# Side-chain swaps in a nanobody against a KOW domain-containing protein

The starting design was a 124-residue nanobody modelled against a KOW domain-containing protein from Eubacteriales, with its CDR3 and part of its framework lying across the target's strands and a helix.

Target sequence: MCSHVSDLVISLAGRDRDEVMLVVREEENFLWLANGKLRRAEKPKRKKRRHTTFVAHCDERTREKLLTTGRLTNSDIRKALSIWAGENQNTDQERESEHG

Starting design: QVQLVESGGGLVQAGGSLRLSCAASRYTSSSLASAWFRRAPGKEREFVAAINWPNGNTYYADSVKGRFTISRDHAKNTVSLQMNSLRPEDTAVYYCAILGRRRVGGDSTYKMYWGQGTRVTVSA

In silico complex, binder last:
Amino acid sequence: MCSHVSDLVISLAGRDRDEVMLVVREEENFLWLANGKLRRAEKPKRKKRRHTTFVAHCDERTREKLLTTGRLTNSDIRKALSIWAGENQNTDQERESEHG
Amino acid sequence: QVQLVESGGGLVQAGGSLRLSCAASRYTSSSLASAWFRRAPGKEREFVAAINWPNGNTYYADSVKGRFTISRDHAKNTVSLQMNSLRPEDTAVYYCAILGRRRVGGDSTYKMYWGQGTRVTVSA
Repeated sequence: MCSHVSDLVISLAGRDRDEVMLVVREEENFLWLANGKLRRAEKPKRKKRRHTTFVAHCDERTREKLLTTGRLTNSDIRKALSIWAGENQNTDQERESEHG
Repeated sequence: QVQLVESGGGLVQAGGSLRLSCAASRYTSSSLASAWFRRAPGKEREFVAAINWPNGNTYYADSVKGRFTISRDHAKNTVSLQMNSLRPEDTAVYYCAILGRRRVGGDSTYKMYWGQGTRVTVSA
């Protein structure tokens, strides 16, 4: 399965190995990845496609925003990752650290 | 620190079924999701299926939809993959993975933890 802009992938090498990140830009043999934290949207990490593996398509709203505007904020990226992880789909409110 | 043990792999004829299981030997309560990935000889590791632990939502690669079913047993802290209508192209080493939330220096990231894999061979 080939990864494209807006997909969620796992890094397979380097300092961010095993980390789940969002593809903000793609090239023929490279992906640009961000997690909205240390890998900020404005400074994504360029990785060879072979050093990534596809994990999921992100939610439709995030995908549409990225494809139509070309940009996601760090908050957008963090939200997309949390939706995939199921944290935003819980109906119960849980304690959150807003700024931590 | 988390260790995952896959089981249930083996040799099966095309059209057959297998059920894979994955158990965590050093489990934490912060696990968010479990997944199966596979790696065929000479190919890259690819996503197969995932299940969210809290809400039970499932996700599948297009190539396995309708044939594979991921499920969880929260009493045993195991996740299973029921594989039906197997094809030779499903031949691969199947890896169990668990998604965990990690805080490092005030940063919250999502990391995958991998098992060692179980081999599935589907013969014509």

Residues are numbered sequentially along each chain, not by an antibody scheme. In CDR3, Y110 and M112 made backbone-to-backbone hydrogen bonds with target V20 and D18. Binder L32, L99 and Y110 rested against the target helix around A85, while framework F37 and F47 covered target I10 and T53 to V55. All structures and outcomes here are predictions, not experimental results.

## A33->Q

Binder A33, in CDR1, had no stable contact with the target. Under A33->Q, predicted affinity rose, and this design became the current lead. The glutamine reached target W84 and hydrogen-bonded to its backbone, probably bridging a gap that alanine was too short to cross.

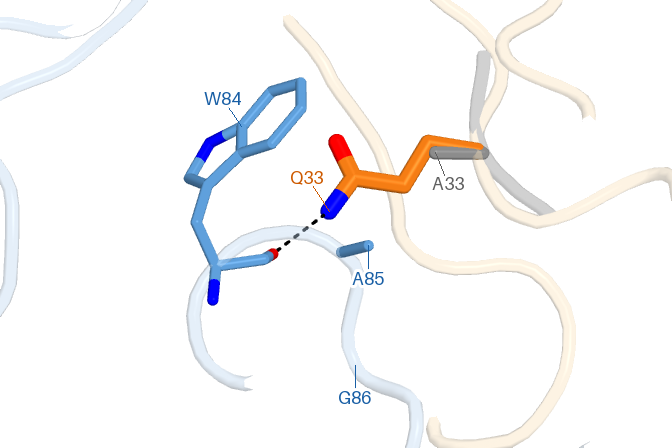
A33->Q beside target W84, A85 and G86, with the old side chain gray, the new one orange and target residues blue. Only one of the repeated predictions is pictured each time, with dashes for its possible hydrogen bonds; a bond that most other predictions lack is treated as absent in the text.

## Q33->W/L99->V

Binder Q33 bonded to target W84, and L99 in CDR3 touched W84 and A85. With both swaps, modelled association was strongly disfavored relative to the current lead. W33 kept the backbone bond, but V99 lost target A85. Either the bulky ring or the shorter valine could have been responsible.

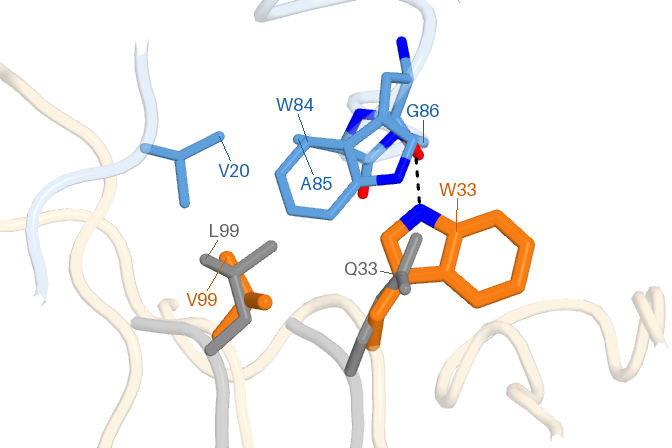
Q33->W/L99->V with target V20, W84 and A85.

## D107->W/Y110->K

In CDR3, D107 lay against target K37 and L38, while Y110 spanned V20, L81, S82, A85 and E87. Predicted binding dropped sharply. K110 formed salt bridges with target E87 and D92, but lost packing against V20 and S82 and sat near the like-charged K37. Losing the tyrosine was a plausible cause, although the effect of W107 was not separated.

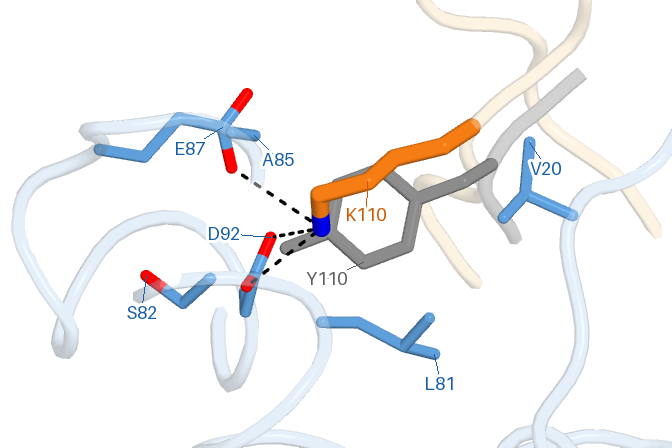
Y110->K among target V20, L81, E87 and D92.

## K111->R

Binder K111 touched target D18 and E19 and hydrogen-bonded to the R17 backbone. Under this swap, computed affinity barely moved, and lysine was retained. Arginine preserved the charge, the R17 bond and the E19 contact, which likely made it a near equivalent.

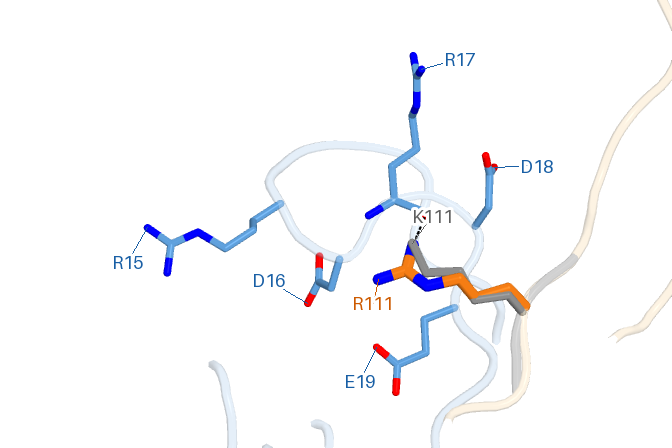
K111->R alongside target R15 to E19.

## Y110->S

Binder Y110 linked target V20 to the helix at L81, S82 and A85. For the serine design, predicted association was heavily disfavored. The binder shifted, S110 only grazed target D18 and E19, and binder Q33 lost its backbone bond to target W84. This single swap suggested that the tyrosine anchored the whole arrangement.

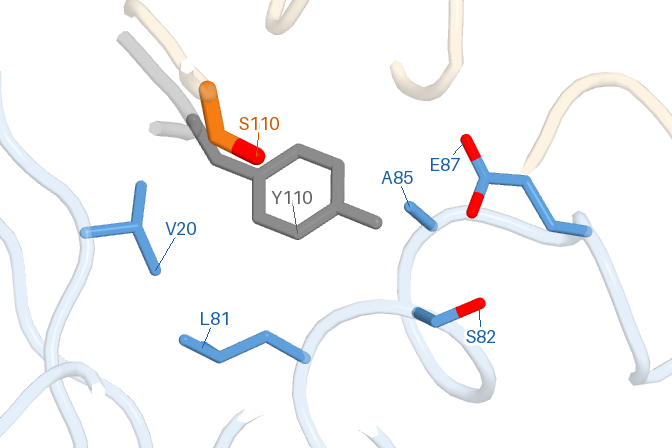
Y110->S with target V20, L81, S82 and A85.

## S29->E

Binder S29, in CDR1, made no lasting target contact. With glutamate there, modelled binding held steady and the current lead stood. E29 found no partner either, so its charge presumably had little to act on.

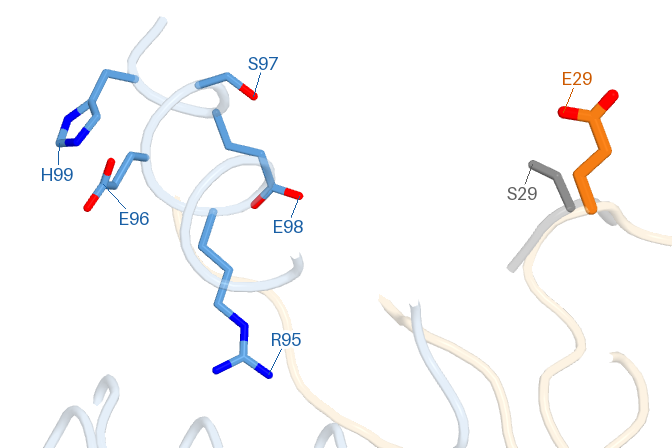
S29->E and target R95 to H99.

## P54->E/R101->N

Binder P54 in CDR2 had no stable contact, whereas R101 in CDR3 formed salt bridges with target E87, D92 and E96. Predicted affinity was essentially unchanged, and neither swap was kept. N101 hydrogen-bonded to E87. That bond, with relief of repulsion from target K37, may have offset the lost bridges.

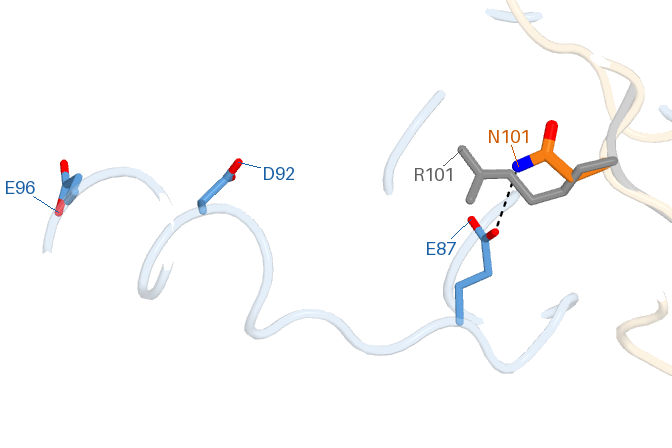
R101->N with target E87, D92 and E96.

## Q33->F/P54->S

Binder Q33 held the backbone of target W84, while P54 was unengaged. Computed association for this pair fell far below that of the current lead. F33 touched target A85 instead, and S54 stayed free. Phenylalanine's inability to donate a side-chain hydrogen bond offered a likely, though not isolated, explanation.

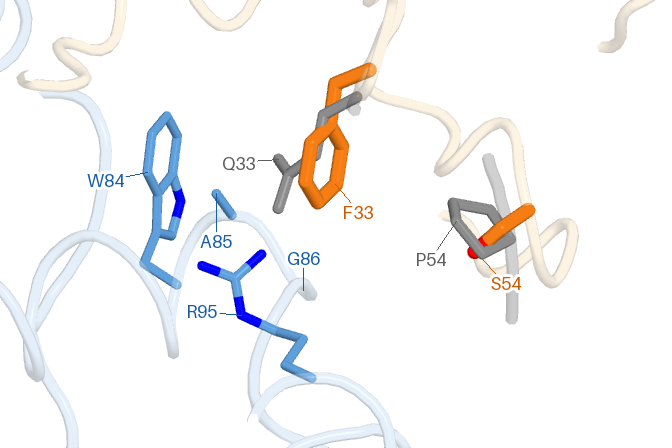
Q33->F/P54->S with target W84, A85, G86 and R95.

## Q33->E

The amide of binder Q33 donated a hydrogen bond to the target W84 backbone. With glutamate, predicted binding dropped steeply. E33 still touched and hydrogen-bonded to W84, but no longer through the backbone. Because the two side chains are similar in size, the neutral donor appeared to matter.

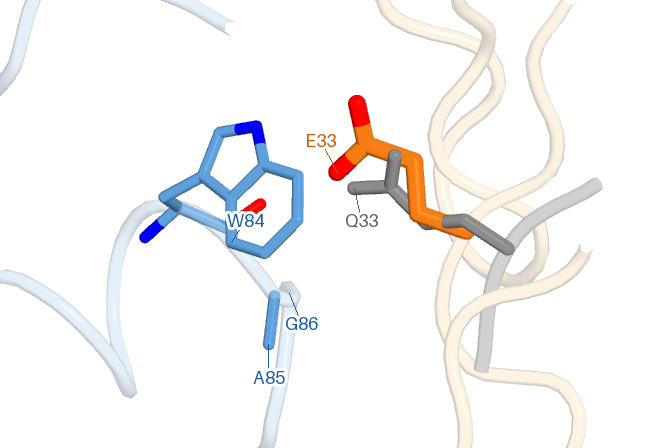
Q33->E next to target W84, A85 and G86.

## T109->I

Binder T109, in CDR3, rested against target E19. Under T109->I, modelled affinity moved upward, and the design became the current lead. Isoleucine kept that contact, and binder V104 replaced D107 against target L38. A larger nonpolar surface may have helped, but other contacts were lost and the cause remained unclear.

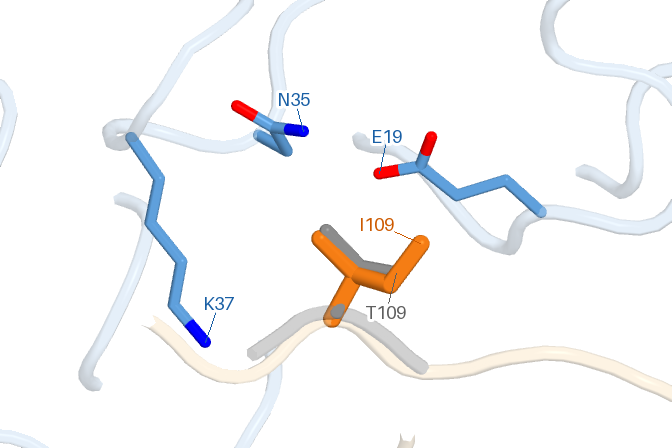
T109->I with target E19, N35 and K37.

## S30->I/S108->A

Binder S30 had no steady partner, and S108 made a backbone hydrogen bond to target K37. Predicted association was favored over the current lead, and both swaps were carried forward. I30 remained free and A108 only brushed K37, but binder Q33, F47 and M112 gained contacts with target A85, V55 and W84, respectively. The benefit was perhaps indirect and could not be assigned to either swap.

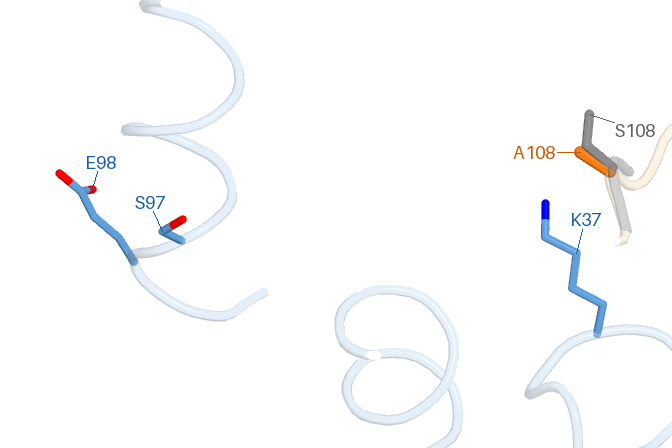
S108->A with target K37, S97 and E98.

## S31->L/L32->I

In CDR1, S31 lacked a stable contact, while L32 touched target A85 and E87. Computed binding dropped sharply. I32 met target W84 and A85 in a shifted pose, and binder Q33 lost its hold on both, which probably contributed to the decline.

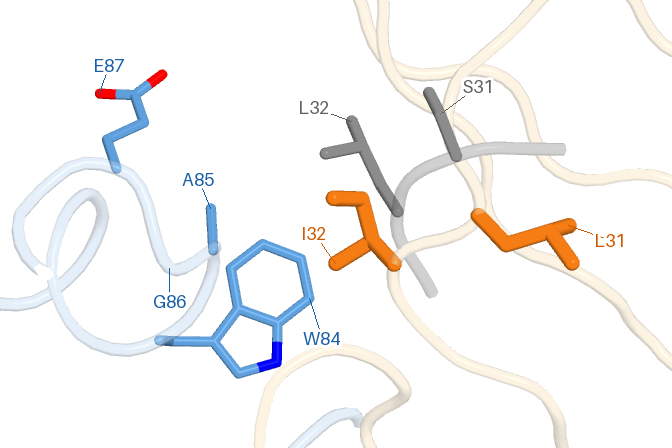
S31->L/L32->I with target W84 to E87.

## L32->V/Y110->E

Binder L32 and Y110 both touched target A85 and E87, with Y110 also covering L81 and S82. Under these swaps, predicted affinity fell a long way. The binder moved, and V32 met target N88. E110 kept its backbone bond to target V20 and gained a salt bridge to K37, which apparently could not replace the helix packing lost at both positions.

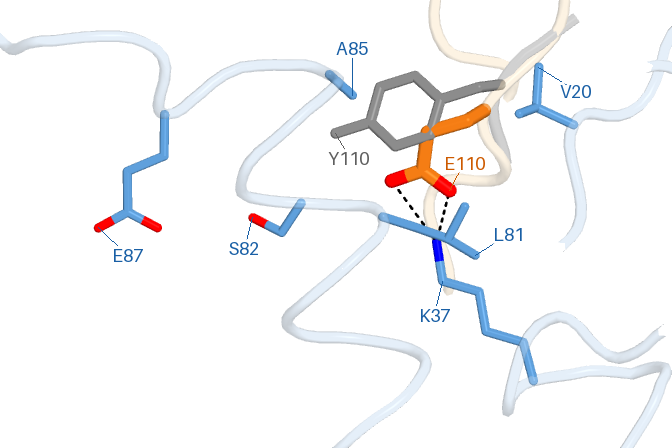
Y110->E among target V20, K37, L81 and A85.

## L32->I

Binder L32, in contact with target A85 and E87, was swapped alone. Modelled association was disfavored relative to the current lead. I32 kept A85 but lost E87, and binder Q33 lost A85, suggesting that branching nearer the backbone fitted this arrangement less well.

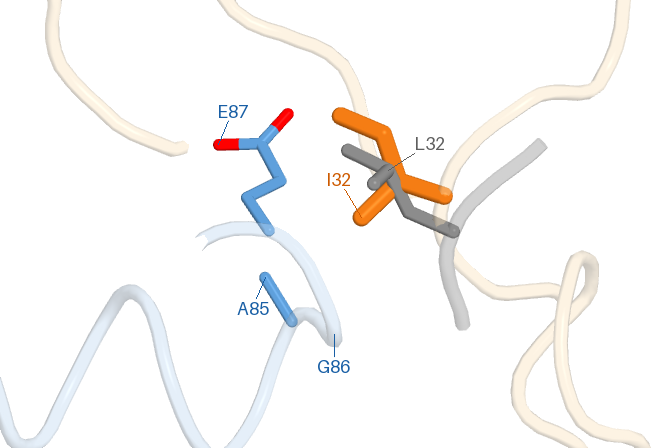
L32->I beside target A85, G86 and E87.

## N55->H/M112->A

Binder N55 in CDR2 grazed target Q89, while M112 touched I10 and W84 and paired with the D18 backbone. Predicted binding held steady, and the pair was not adopted. H55 remained peripheral. A112 lost W84 but kept I10 and the backbone bond, so the long methionine seemed dispensable.

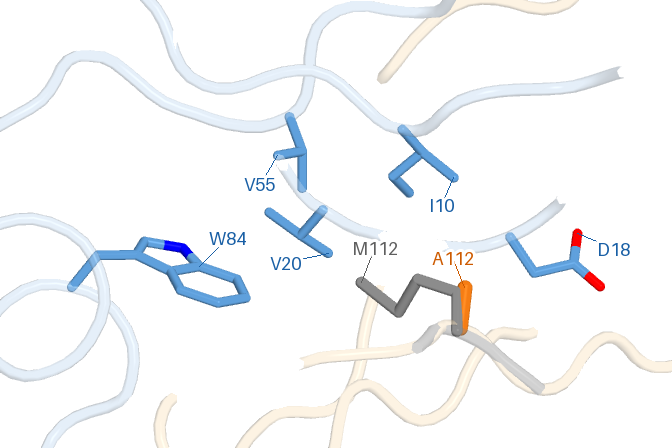
M112->A with target I10, D18 and W84.

## W53->R

Binder W53, in CDR2, made no persistent target contact. Under W53->R, computed affinity fell greatly. Arginine made none either, although binder F47 lost target V55 and M112 lost target W84. Direct contacts did not explain the result; the tryptophan may have supported the binder's own loops.

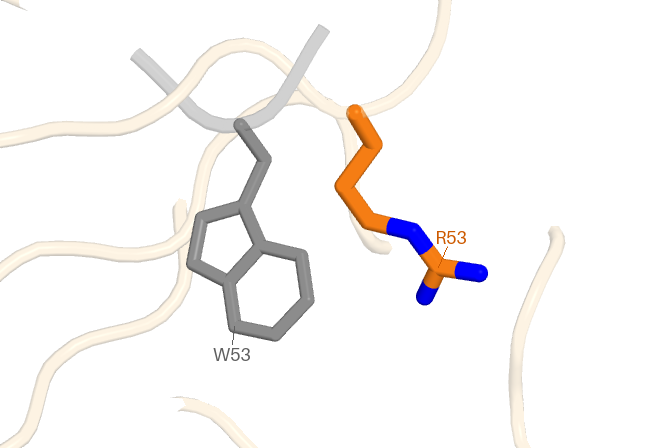
W53->R, with no target residue close enough to draw.

## S31->L

Binder S31 had no regular partner on the target. For the leucine design, predicted association was weaker than for the current lead. L31 also stayed free, and binder N52 gained a hydrogen bond to the target A85 backbone, leaving the decline unexplained.

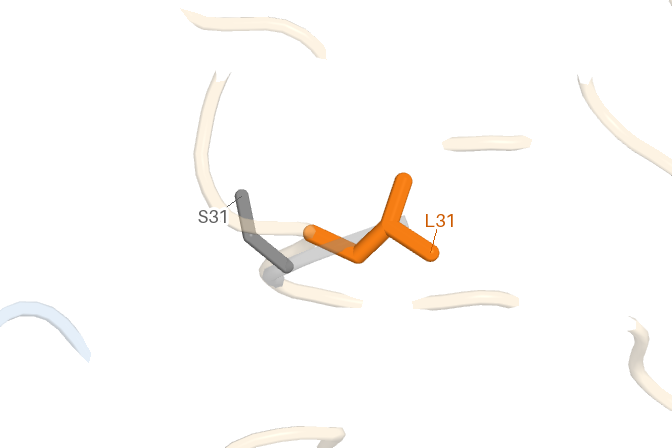
S31->L, with no target residue within drawing range.

## L32->I/M112->A

Binder L32 touched target A85 and E87, and M112 touched I10 and W84. Predicted binding rose, making this design the current lead. The pose shifted: I32 lay against target W84 and A85, A112 kept its D18 backbone bond, and binder Q33 traded its W84 backbone bond for bonds to the W84 side chain and V55 backbone. Since L32->I alone had been unfavorable, the smaller residue at 112 plausibly allowed a fit that suited isoleucine.

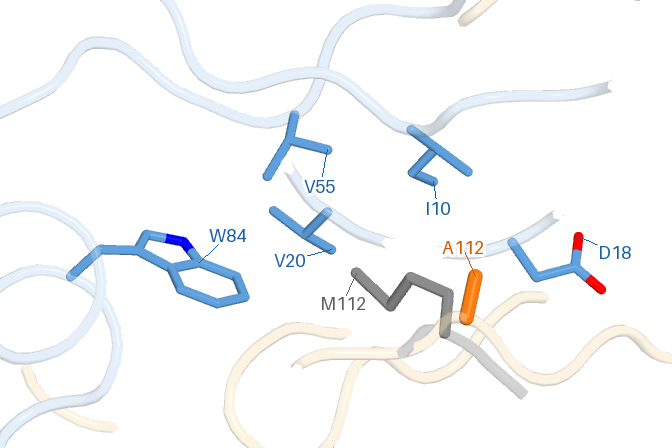
M112->A among target I10, D18, V20, V55 and W84.

## S30->I/L32->I/A33->Q/S108->A/T109->I/M112->A

The best design overall carried these six swaps. Its predicted binding was far better than that of the starting design, and its interface was modelled with confidence.

Final design: QVQLVESGGGLVQAGGSLRLSCAASRYTSISIQSAWFRRAPGKEREFVAAINWPNGNTYYADSVKGRFTISRDHAKNTVSLQMNSLRPEDTAVYYCAILGRRRVGGDAIYKAYWGQGTRVTVSA

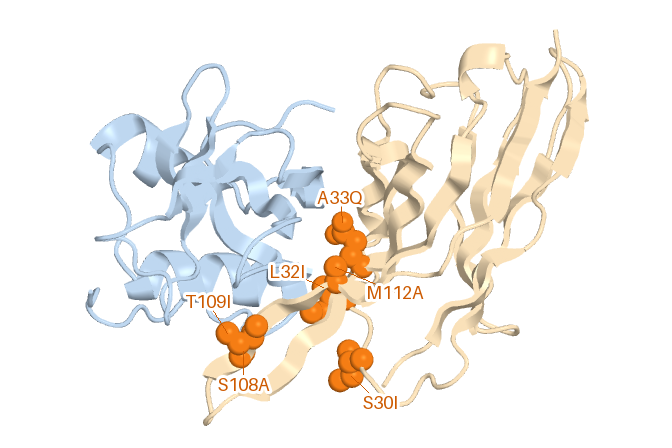
The final complex, with the target pale blue, the binder pale orange and side chains that differ from the start as orange spheres.

## What the target wants from a binder

The predictions favored a CDR3 paired with the backbone of target D18 and V20, together with nonpolar packing around target I10, L81, W84 and A85. Binder position 110 did best with tyrosine, which joined strand to helix, and position 33 with glutamine, a neutral hydrogen-bond donor. Aliphatic residues at binder 32 and 99 covered the helix, with isoleucine at 32 favored only alongside alanine at 112. Isoleucine was preferred to threonine at 109. Binder aromatics F37, F47, Y59 and W114 covered the target strands, although none was varied.

The predictions argued against serine at binder 110 and glutamate at 33, and against paired swaps that put a charge at 110 or an aromatic ring at 33. New salt bridges did not rescue designs that lost helix packing. Nor was a lack of contact a guarantee that a position could be changed freely, since binder W53->R and S31->L both lowered predicted affinity.